# Nanobody Mutations Against a Putative HicB Family Nuclease

The target is a putative HicB family RNase H-like nuclease from Acidobacteriaceae; the chain shown may be one domain of it. The binder is a nanobody, and both chains are numbered sequentially.

Target sequence: MSQTLEYKGYSGSVLYSADDKILHGRVIGIRDAITYEGTNVRGLEKNFRAAVDEYLQFCEQESKEPDLPFRGTFNVRLGHELHKRAALYAEEHDQKLNRVVHDALEQFLSRS

Starting nanobody, the first reference: EVQLVESGGGLVQAGGSLRLSCVASGIGASLNNMAWYRQPPGNERDWVATIGRYMTFYADSVKGRFTVSRDNAKNTLYLQMNSLEPEDTATYYCWDYDNRIWGQGTLVTVSS

In silico complex, binder last:
């Protein structure tokens, strides 16, 4: 399982840039782009927290509703063939397509 | 005193691109917390994008088409505008959150 930073309900990625010799990341699960970087772990964590705080402060100042991460819905592109197979499976088993996708993802992610 | 001067506006066809510049000068000038706003003809000034010390944010209407960046060596803020639509027609202003000052604006006209 990948490690993430956590603060005020937001999750942030941690990546290393060998070219710049710097740690960096972005807040995941939201549409707005929030990125941060640091030269060490403590600095990265500090800048992540600062980025989330600035985001929330900006949203309040501009009367923008902050994006909430991981709302449980998202768009996927399955391609025609996989979409058809999933829909036929759902019909055969008297299930909604969303349920088929949910169960498939849960099974796949449980294998790790 | 800090001054902001925008440039790069003009007439462009729908689907085209423009790059706006905002040059900061004067004692106390910095690009740490900056924004682009736009004022469509006969309307209020609308927020477009913000670049802070740690993050960037975009209005939903421009996300994926516009990119804000800065070059601290040149004290210049940029707005790269792609896939322009007639609705993007406006006077574009840069804003300095720290010094609380506006630029003079640069007009962008997008024709269909």
């Amino acid at each position: 399982m990948s490690q993430t930073l956590e603060y005020k309900g937001y999750s942030g990625s941690v990546l290393y840039s060998a070219d710049d010799k710097i740690l960096h990341g972005r807040v995941i699960g939201i549409r707005d782009a929030i990125t941060y970087e640091g030269t060490n772990v403590r600095g990265l964590e500090k800048n992540f927290r600062a980025a989330v705080d600035e985001y929330l402060q900006f949203c309040e100042q501009e009367s923008k509703e902050p994006d909430l991460p991981f709302r449980g819905t998202f768009n996927v592109r399955l391609g025609h063939e996989l979409h058809k197979r999933a829909a036929l499976y759902a019909e055969e088993h008297d299930q909604k397509l969303n349920r088929v996708v949910h169960d498939a993802l849960e099974q796949f992610l449980s294998r790790s | 005193e800090v001054q902001l001067v925008e440039s790069g506006g003009g007439l462009v066809q729908a689907g085209g691109s423009l790059r706006l510049s905002c040059v900061a000068s004067g004692i106390g000038a910095s690009l740490n917390n900056m924004a682009w706003y736009r004022q469509p003809p006969g309307n209020e000034r609308d927020w477009v994008a913000t670049i802070g010390r740690y993050m960037t944010f975009y209005a939903d209407s421009v996300k994926g088409r516009f990119t804000v960046s800065r070059d601290n060596a040149k004290n210049t803020l940029y707005l790269q505008m792609n896939s322009l639509e007639p609705e993007d027609t406006a006077t574009y202003y840069c804003w300095d959150y720290d010094n609380r000052i506006w630029g003079q604006g640069t007009l962008v006209t997008v024709s269909s």

All structures and binding effects described here are computed predictions; none has been measured.

1. Q: In CDR2 of the nanobody, Y54->V and F57->Y are made together. What happens to predicted affinity?
A: It falls, so the reference stays. Y54 packs against target residues N47, A50, A51 and E54, while F57 packs on target F58. With both mutations, the model no longer places either residue reliably. One likely factor is size: valine has no ring and can cover less of the target helix than tyrosine. The pair doesn't show which mutation matters more.

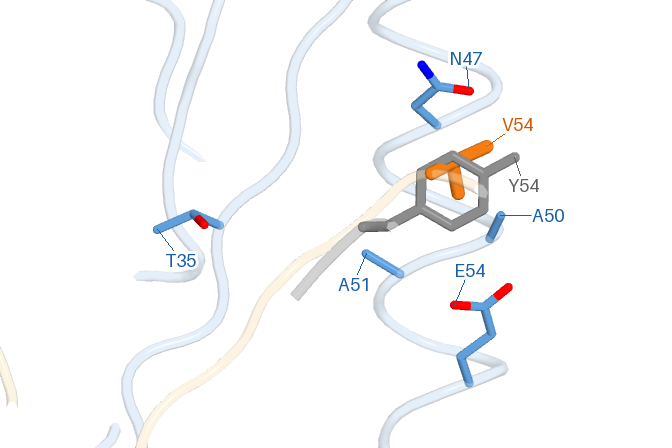
Y54->V beside target T35, N47, A50, A51 and E54, with the old side chain gray, the new one orange and the target's residues blue. Dashes in these pictures mark polar contacts in a single prediction; the discussion ignores those that don't recur across predictions.

2. Q: Y54->W and M55->R change two neighbors in CDR2. Does the reference improve?
A: No, predicted affinity falls and the reference is kept. Y54 covers N47, A50, A51 and E54 of the target; M55 rests on I34 and E54. The variant's own placement is too uncertain to give new contacts. Tryptophan keeps an aromatic ring but is bulkier, and arginine puts a charge where a greasy side chain sat, so either could plausibly disturb the fit.

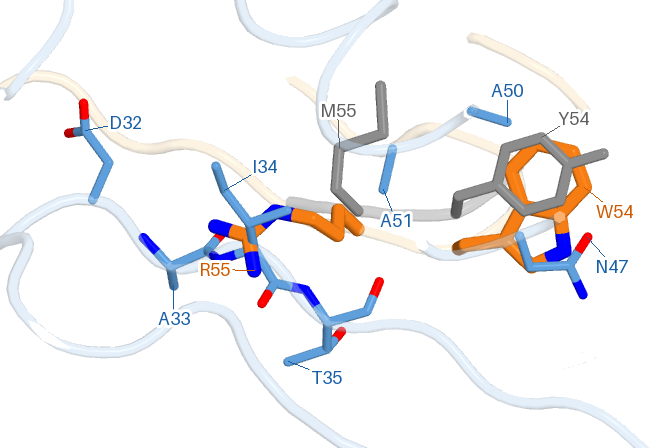
Y54->W and M55->R laid onto the earlier design's pose, near target D32, A33, I34, T35, N47, A50 and A51.

3. Q: What do F57->Y in CDR2 and Y97->I in CDR3 do together?
A: Predicted affinity falls again, leaving the reference unchanged. Both original rings pack on the same target residue, F58, and neither replacement is confidently positioned. Isoleucine is greasy but not aromatic, so a lost ring-to-ring contact at F58 is a reasonable suspect. The blame can't be divided between the two positions.

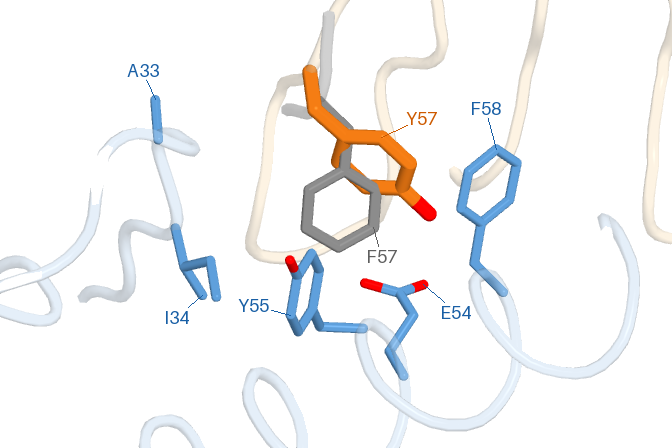
F57->Y near target A33, I34, E54, Y55 and F58.

4. Q: Three CDR2 mutations arrive at once: Y54->F, T56->D and Y58->T. Where does predicted affinity go?
A: It rises, and this triple mutant becomes the new reference. F54 still packs on N47, A50, A51 and E54, and its backbone now hydrogen-bonds to E54 and to the backbone of T35. Residues 56 and 58 had only slight contact with A33 and D32, and their replacements have no lasting contact. The salt bridge from nanobody K63 to target D32 disappears. Phenylalanine probably suits this spot because it keeps the ring, but the gain belongs to the trio until a variant separates them.

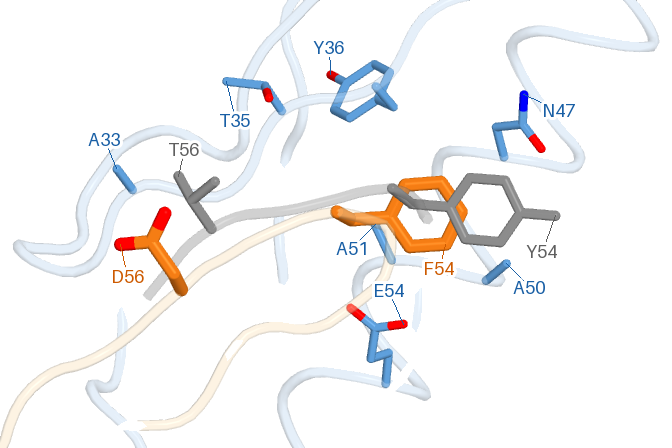
Y54->F and T56->D near target A33, T35, Y36, N47, A50, A51 and E54.

5. Q: F57->I is made alone in CDR2. How does the nanobody respond?
A: Predicted affinity barely moves, and the reference is retained. F57 packs on target Y55, F58 and K64; I57 keeps all three and adds D32. Elsewhere, the D56 backbone bonds to that of A33, while D60 and K63 form salt bridges with R31 and D32. One greasy side chain seems able to stand in for the other, but the contacts don't explain why the extra bonds bring no predicted gain.

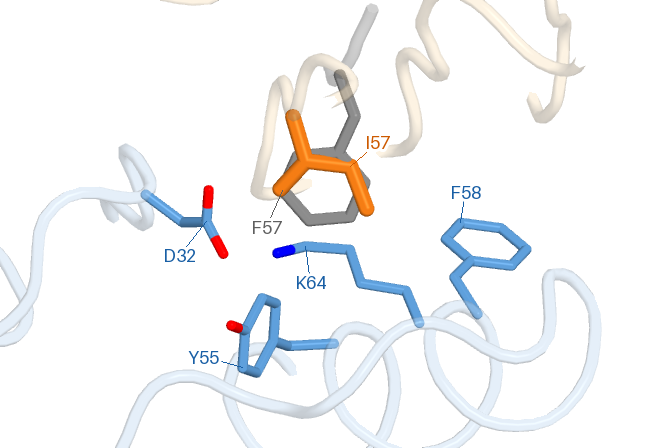
F57->I near target D32, Y55, F58 and K64.

6. Q: G52->A in CDR2 is paired with Y97->K in CDR3. Is this an improvement?
A: Far from it: predicted affinity falls sharply, and the reference stands. G52 only grazes E54 and F58, whereas Y97 packs on F58 and Q61 and hydrogen-bonds to E62. The variant has no dependable placement. Lysine could attract the acidic E62, yet it lacks the ring that lies on F58, which may cost more. G52->A can't be cleared, since it was not tested alone.

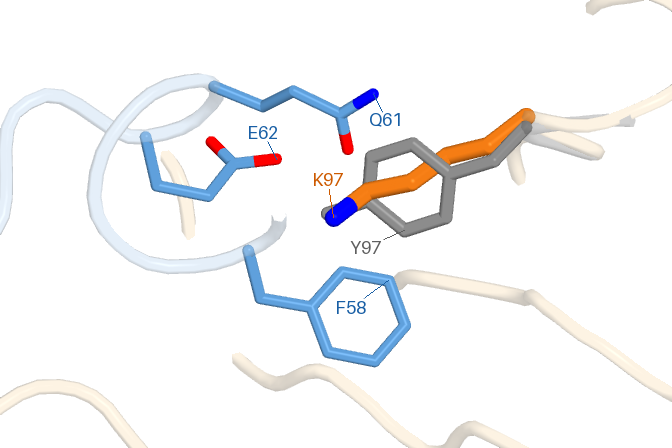
Y97->K laid onto the earlier design's pose, near target F58, Q61 and E62.

7. Q: What follows from the single mutation R53->Y in CDR2?
A: Predicted affinity falls, so R53 remains in the reference. Its recorded contact is a hydrogen bond from its backbone to target E54, and the model is unsure where Y53 goes. Because the side chain doesn't make that bond, the contacts alone don't explain the loss.

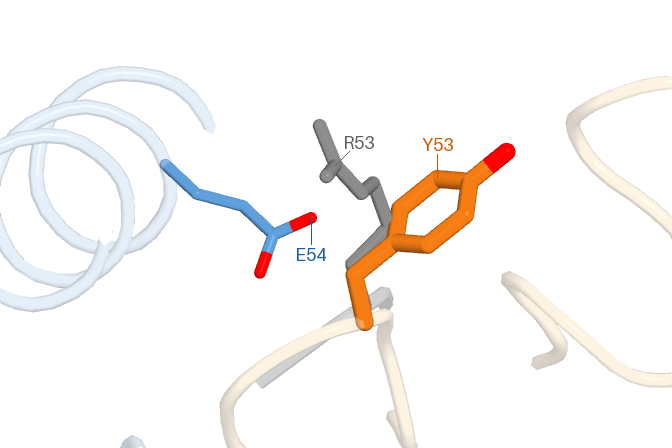
R53->Y near target E54.

8. Q: F54->Y restores a hydroxyl in CDR2, while Y97->D changes CDR3. What is the combined effect?
A: Predicted affinity falls sharply; the reference does not change. F54 packs along N47, A50, A51 and E54 and makes backbone bonds to T35 and E54. Y97 holds F58, Q61 and E62. Neither new residue has a trustworthy position. At 97, aspartate swaps a ring for a negative charge near the equally negative E62, a likely source of repulsion, though the pairing leaves F54->Y unresolved.

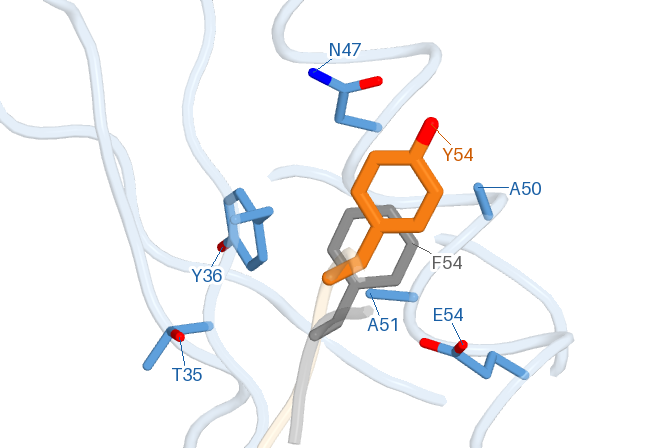
F54->Y near target T35, Y36, N47, A50, A51 and E54.

9. Q: A29->S is a small mutation in CDR1. Does it matter?
A: Yes, predicted affinity rises, and S29 enters the reference. Neither A29 nor S29 has lasting contact with the target. Serine is slightly larger and more polar, but the contacts offer no explanation for the gain.

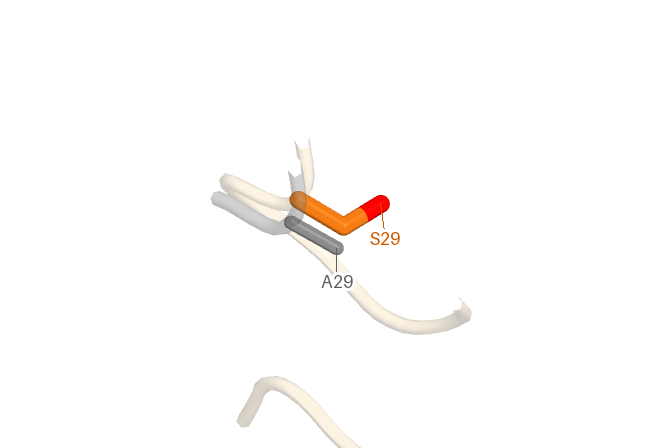
A29->S, with no target residue close enough to be drawn.

10. Q: T50->N in CDR2 is combined with R100->F in CDR3. What is the result?
A: A sharp fall in predicted affinity, and the reference is unchanged. T50 packs on target F58, while R100 has no lasting target contact. The variant can't be placed with confidence. Asparagine is more polar than threonine, which may suit the greasy F58 less well, but R100->F could also contribute.

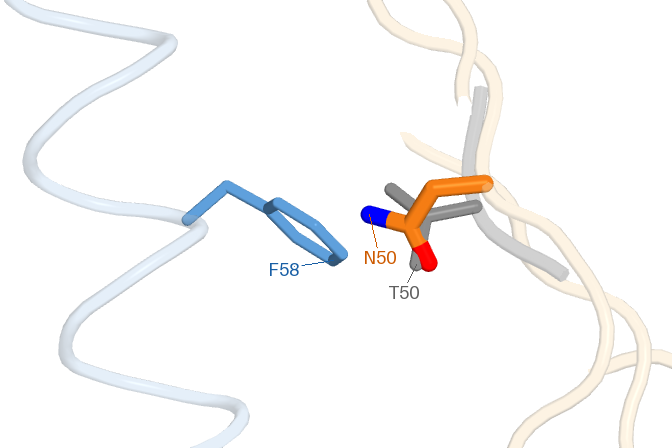
T50->N near target F58.

11. Q: D56->I is made alone in CDR2, with F57 still beside it. What changes?
A: Predicted affinity falls sharply, so D56 stays. The isoleucine actually gains a hydrogen bond between its backbone and that of A33, and K63 regains its salt bridge with D32. Against that, W47 loses packing on E62, F54 on Y36 and Y97 on Q61. These modest losses hint at a shifted fit, but they don't account for so large a drop.

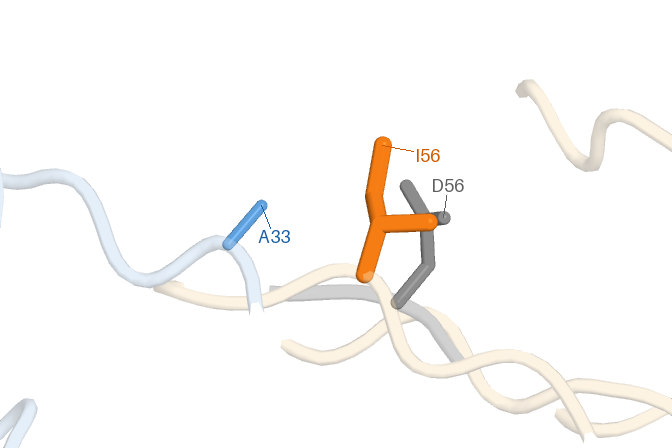
D56->I near target A33.

12. Q: F54->Y, F57->V and Y97->F alter three aromatic positions together. How does the reference compare?
A: The reference remains ahead, as predicted affinity falls sharply. F54 packs on Y36, N47, A50, A51 and E54; F57 on Y55, F58 and K64; Y97 on F58, Q61 and E62, with a hydrogen bond to E62. None of these is reliably modeled in the variant. Phenylalanine at 97 lacks the hydroxyl needed for a side-chain bond to E62, one plausible loss among three inseparable changes.

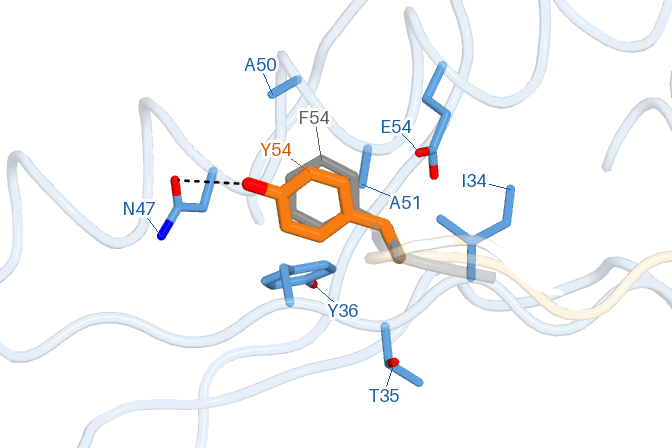
F54->Y near target I34, T35, Y36, N47, A50, A51 and E54.

13. Q: Can isoleucine replace both CDR2 rings, through F54->I and F57->I?
A: Predicted affinity falls sharply, and both phenylalanines stay in the reference. F54 reaches Y36, N47, A50, A51 and E54, while F57 covers Y55, F58 and K64; the variant's placement is uncertain. F57->I alone was nearly neutral in step 5, so suspicion leans toward 54, where isoleucine lacks the ring. That earlier test used a different reference, so the inference is tentative.

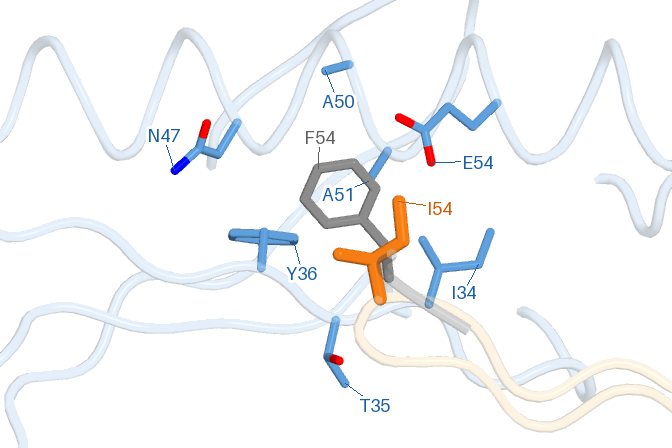
F54->I near target I34, T35, Y36, N47, A50, A51 and E54.

14. Q: D56->I and F57->I now go in side by side in CDR2. What does the pair do?
A: Predicted affinity rises by a large margin, and the double mutant becomes the reference. I56 bonds through its backbone to that of A33. I57 keeps Y55, F58 and K64 and adds D32 and C59. The M55 backbone also bonds to E54, and K63 pairs with D32, though it sits near the like-charged K64. D56->I alone was sharply worse, so the benefit depends on the combination; perhaps the smaller I57 leaves better room for I56.

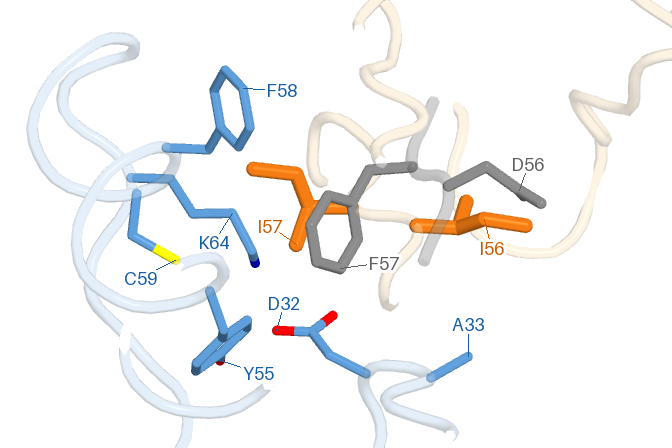
F57->I and D56->I near target D32, A33, Y55, F58, C59 and K64.

15. Q: T50->I and I57->V adjust two CDR2 side chains. Is predicted affinity preserved?
A: No, it falls sharply, and the reference holds. I50 still packs on F58, while V57 keeps D32, Y55, F58 and K64 but loses C59, consistent with valine's smaller size. N33 and Y97 also lose their packing on F58, though W47 gains some. The two mutations can't be judged separately.

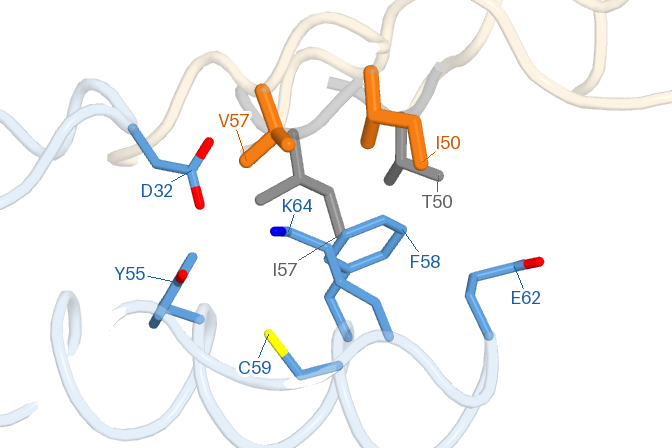
I57->V and T50->I near target D32, Y55, F58, C59, E62 and K64.

16. Q: Y97->N changes CDR3 alone. What is the consequence?
A: Predicted affinity falls sharply, so Y97 is kept. Tyrosine packs on F58 and hydrogen-bonds to E62; asparagine makes no lasting contact. Y37 also loses its bond to E62, and W47 moves its packing from E62 to F58. Asparagine is polar but smaller and without a ring, which probably leaves F58 poorly covered.

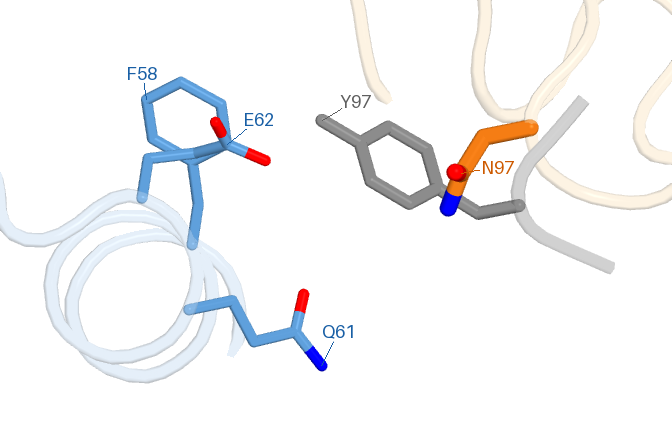
Y97->N near target F58, Q61 and E62.

17. Q: F54->Y returns, this time with T58->N, also in CDR2. What happens?
A: Predicted affinity stays about level, and the reference is not replaced. Y54 retains every F54 contact and adds a hydrogen bond to N47, while residue 58 merely grazes K64 before and after. Tyrosine's ring and hydroxyl seem tolerated here, although the added bond brings no clear predicted benefit.

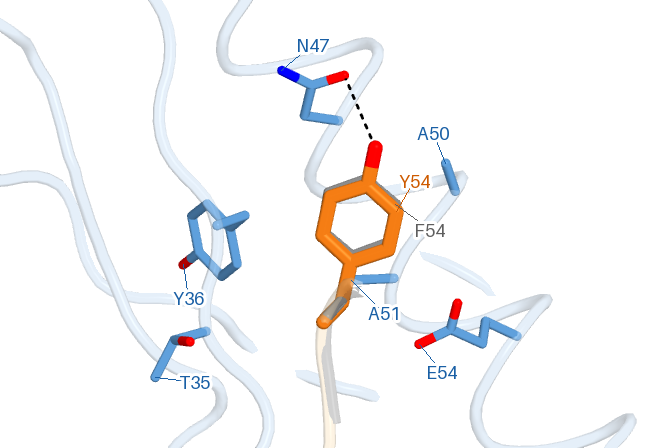
F54->Y near target T35, Y36, N47, A50, A51 and E54.

18. Q: T50->G in CDR2 and Y97->F in CDR3 both trim side chains. What is the effect?
A: Predicted affinity falls sharply, and the reference survives. G50 loses contact with F58, as expected without a side chain. F97 still packs on F58 but loses the hydrogen bond to E62, as it has no hydroxyl. N33 also leaves F58, M55 leaves I34 and I57 leaves C59. New contacts from Y37, W47 and D60 don't make up for this, and the two mutations share the blame.

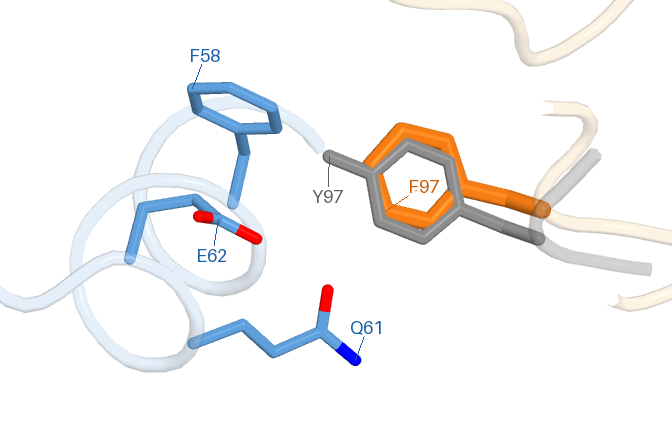
Y97->F near target F58, Q61 and E62.

The best design overall is the one from step 14, carrying S29, F54, I56, I57 and T58. Its predicted affinity is far above the starting nanobody's, and its modeled interface is confident.

Final nanobody: EVQLVESGGGLVQAGGSLRLSCVASGIGSSLNNMAWYRQPPGNERDWVATIGRFMIITADSVKGRFTVSRDNAKNTLYLQMNSLEPEDTATYYCWDYDNRIWGQGTLVTVSS

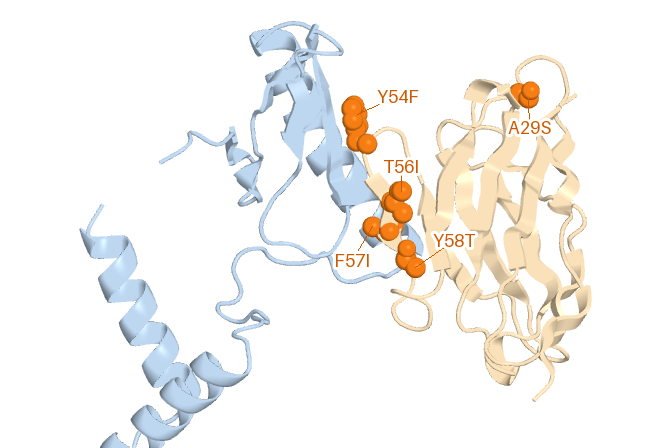
The whole final complex, with the target pale blue, the nanobody pale orange and the side chains that differ from the start shown as orange spheres.

**What this target wants from a binder**

The predictions favor a mostly greasy CDR2 surface against the target's helix and neighboring strand, anchored by a CDR3 tyrosine. Position 54 favors an aromatic ring of moderate size over N47, A50, A51 and E54: phenylalanine serves, and tyrosine looks similar in the final setting, while valine, isoleucine and tryptophan fared worse, always alongside other mutations. Positions 56 and 57 should be chosen together, since isoleucine at both is strongly favored but I56 beside F57 is not.

Y97 is the clearest side chain to keep. It offers a ring to F58 and a hydrogen bond to E62, and all five replacements went with lower predicted affinity, asparagine even on its own. T50 also appears worth keeping against F58, although its replacements were only tested in pairs. R53 is favored over tyrosine, and M55 over arginine, the latter with less certainty.

Contact counting has limits. The K63 salt bridge with D32 appears in both better and worse designs, and A29->S helps in the predictions without touching the target. A new contact is therefore a clue, not a guarantee, and paired mutations deserve separate tests before either is credited.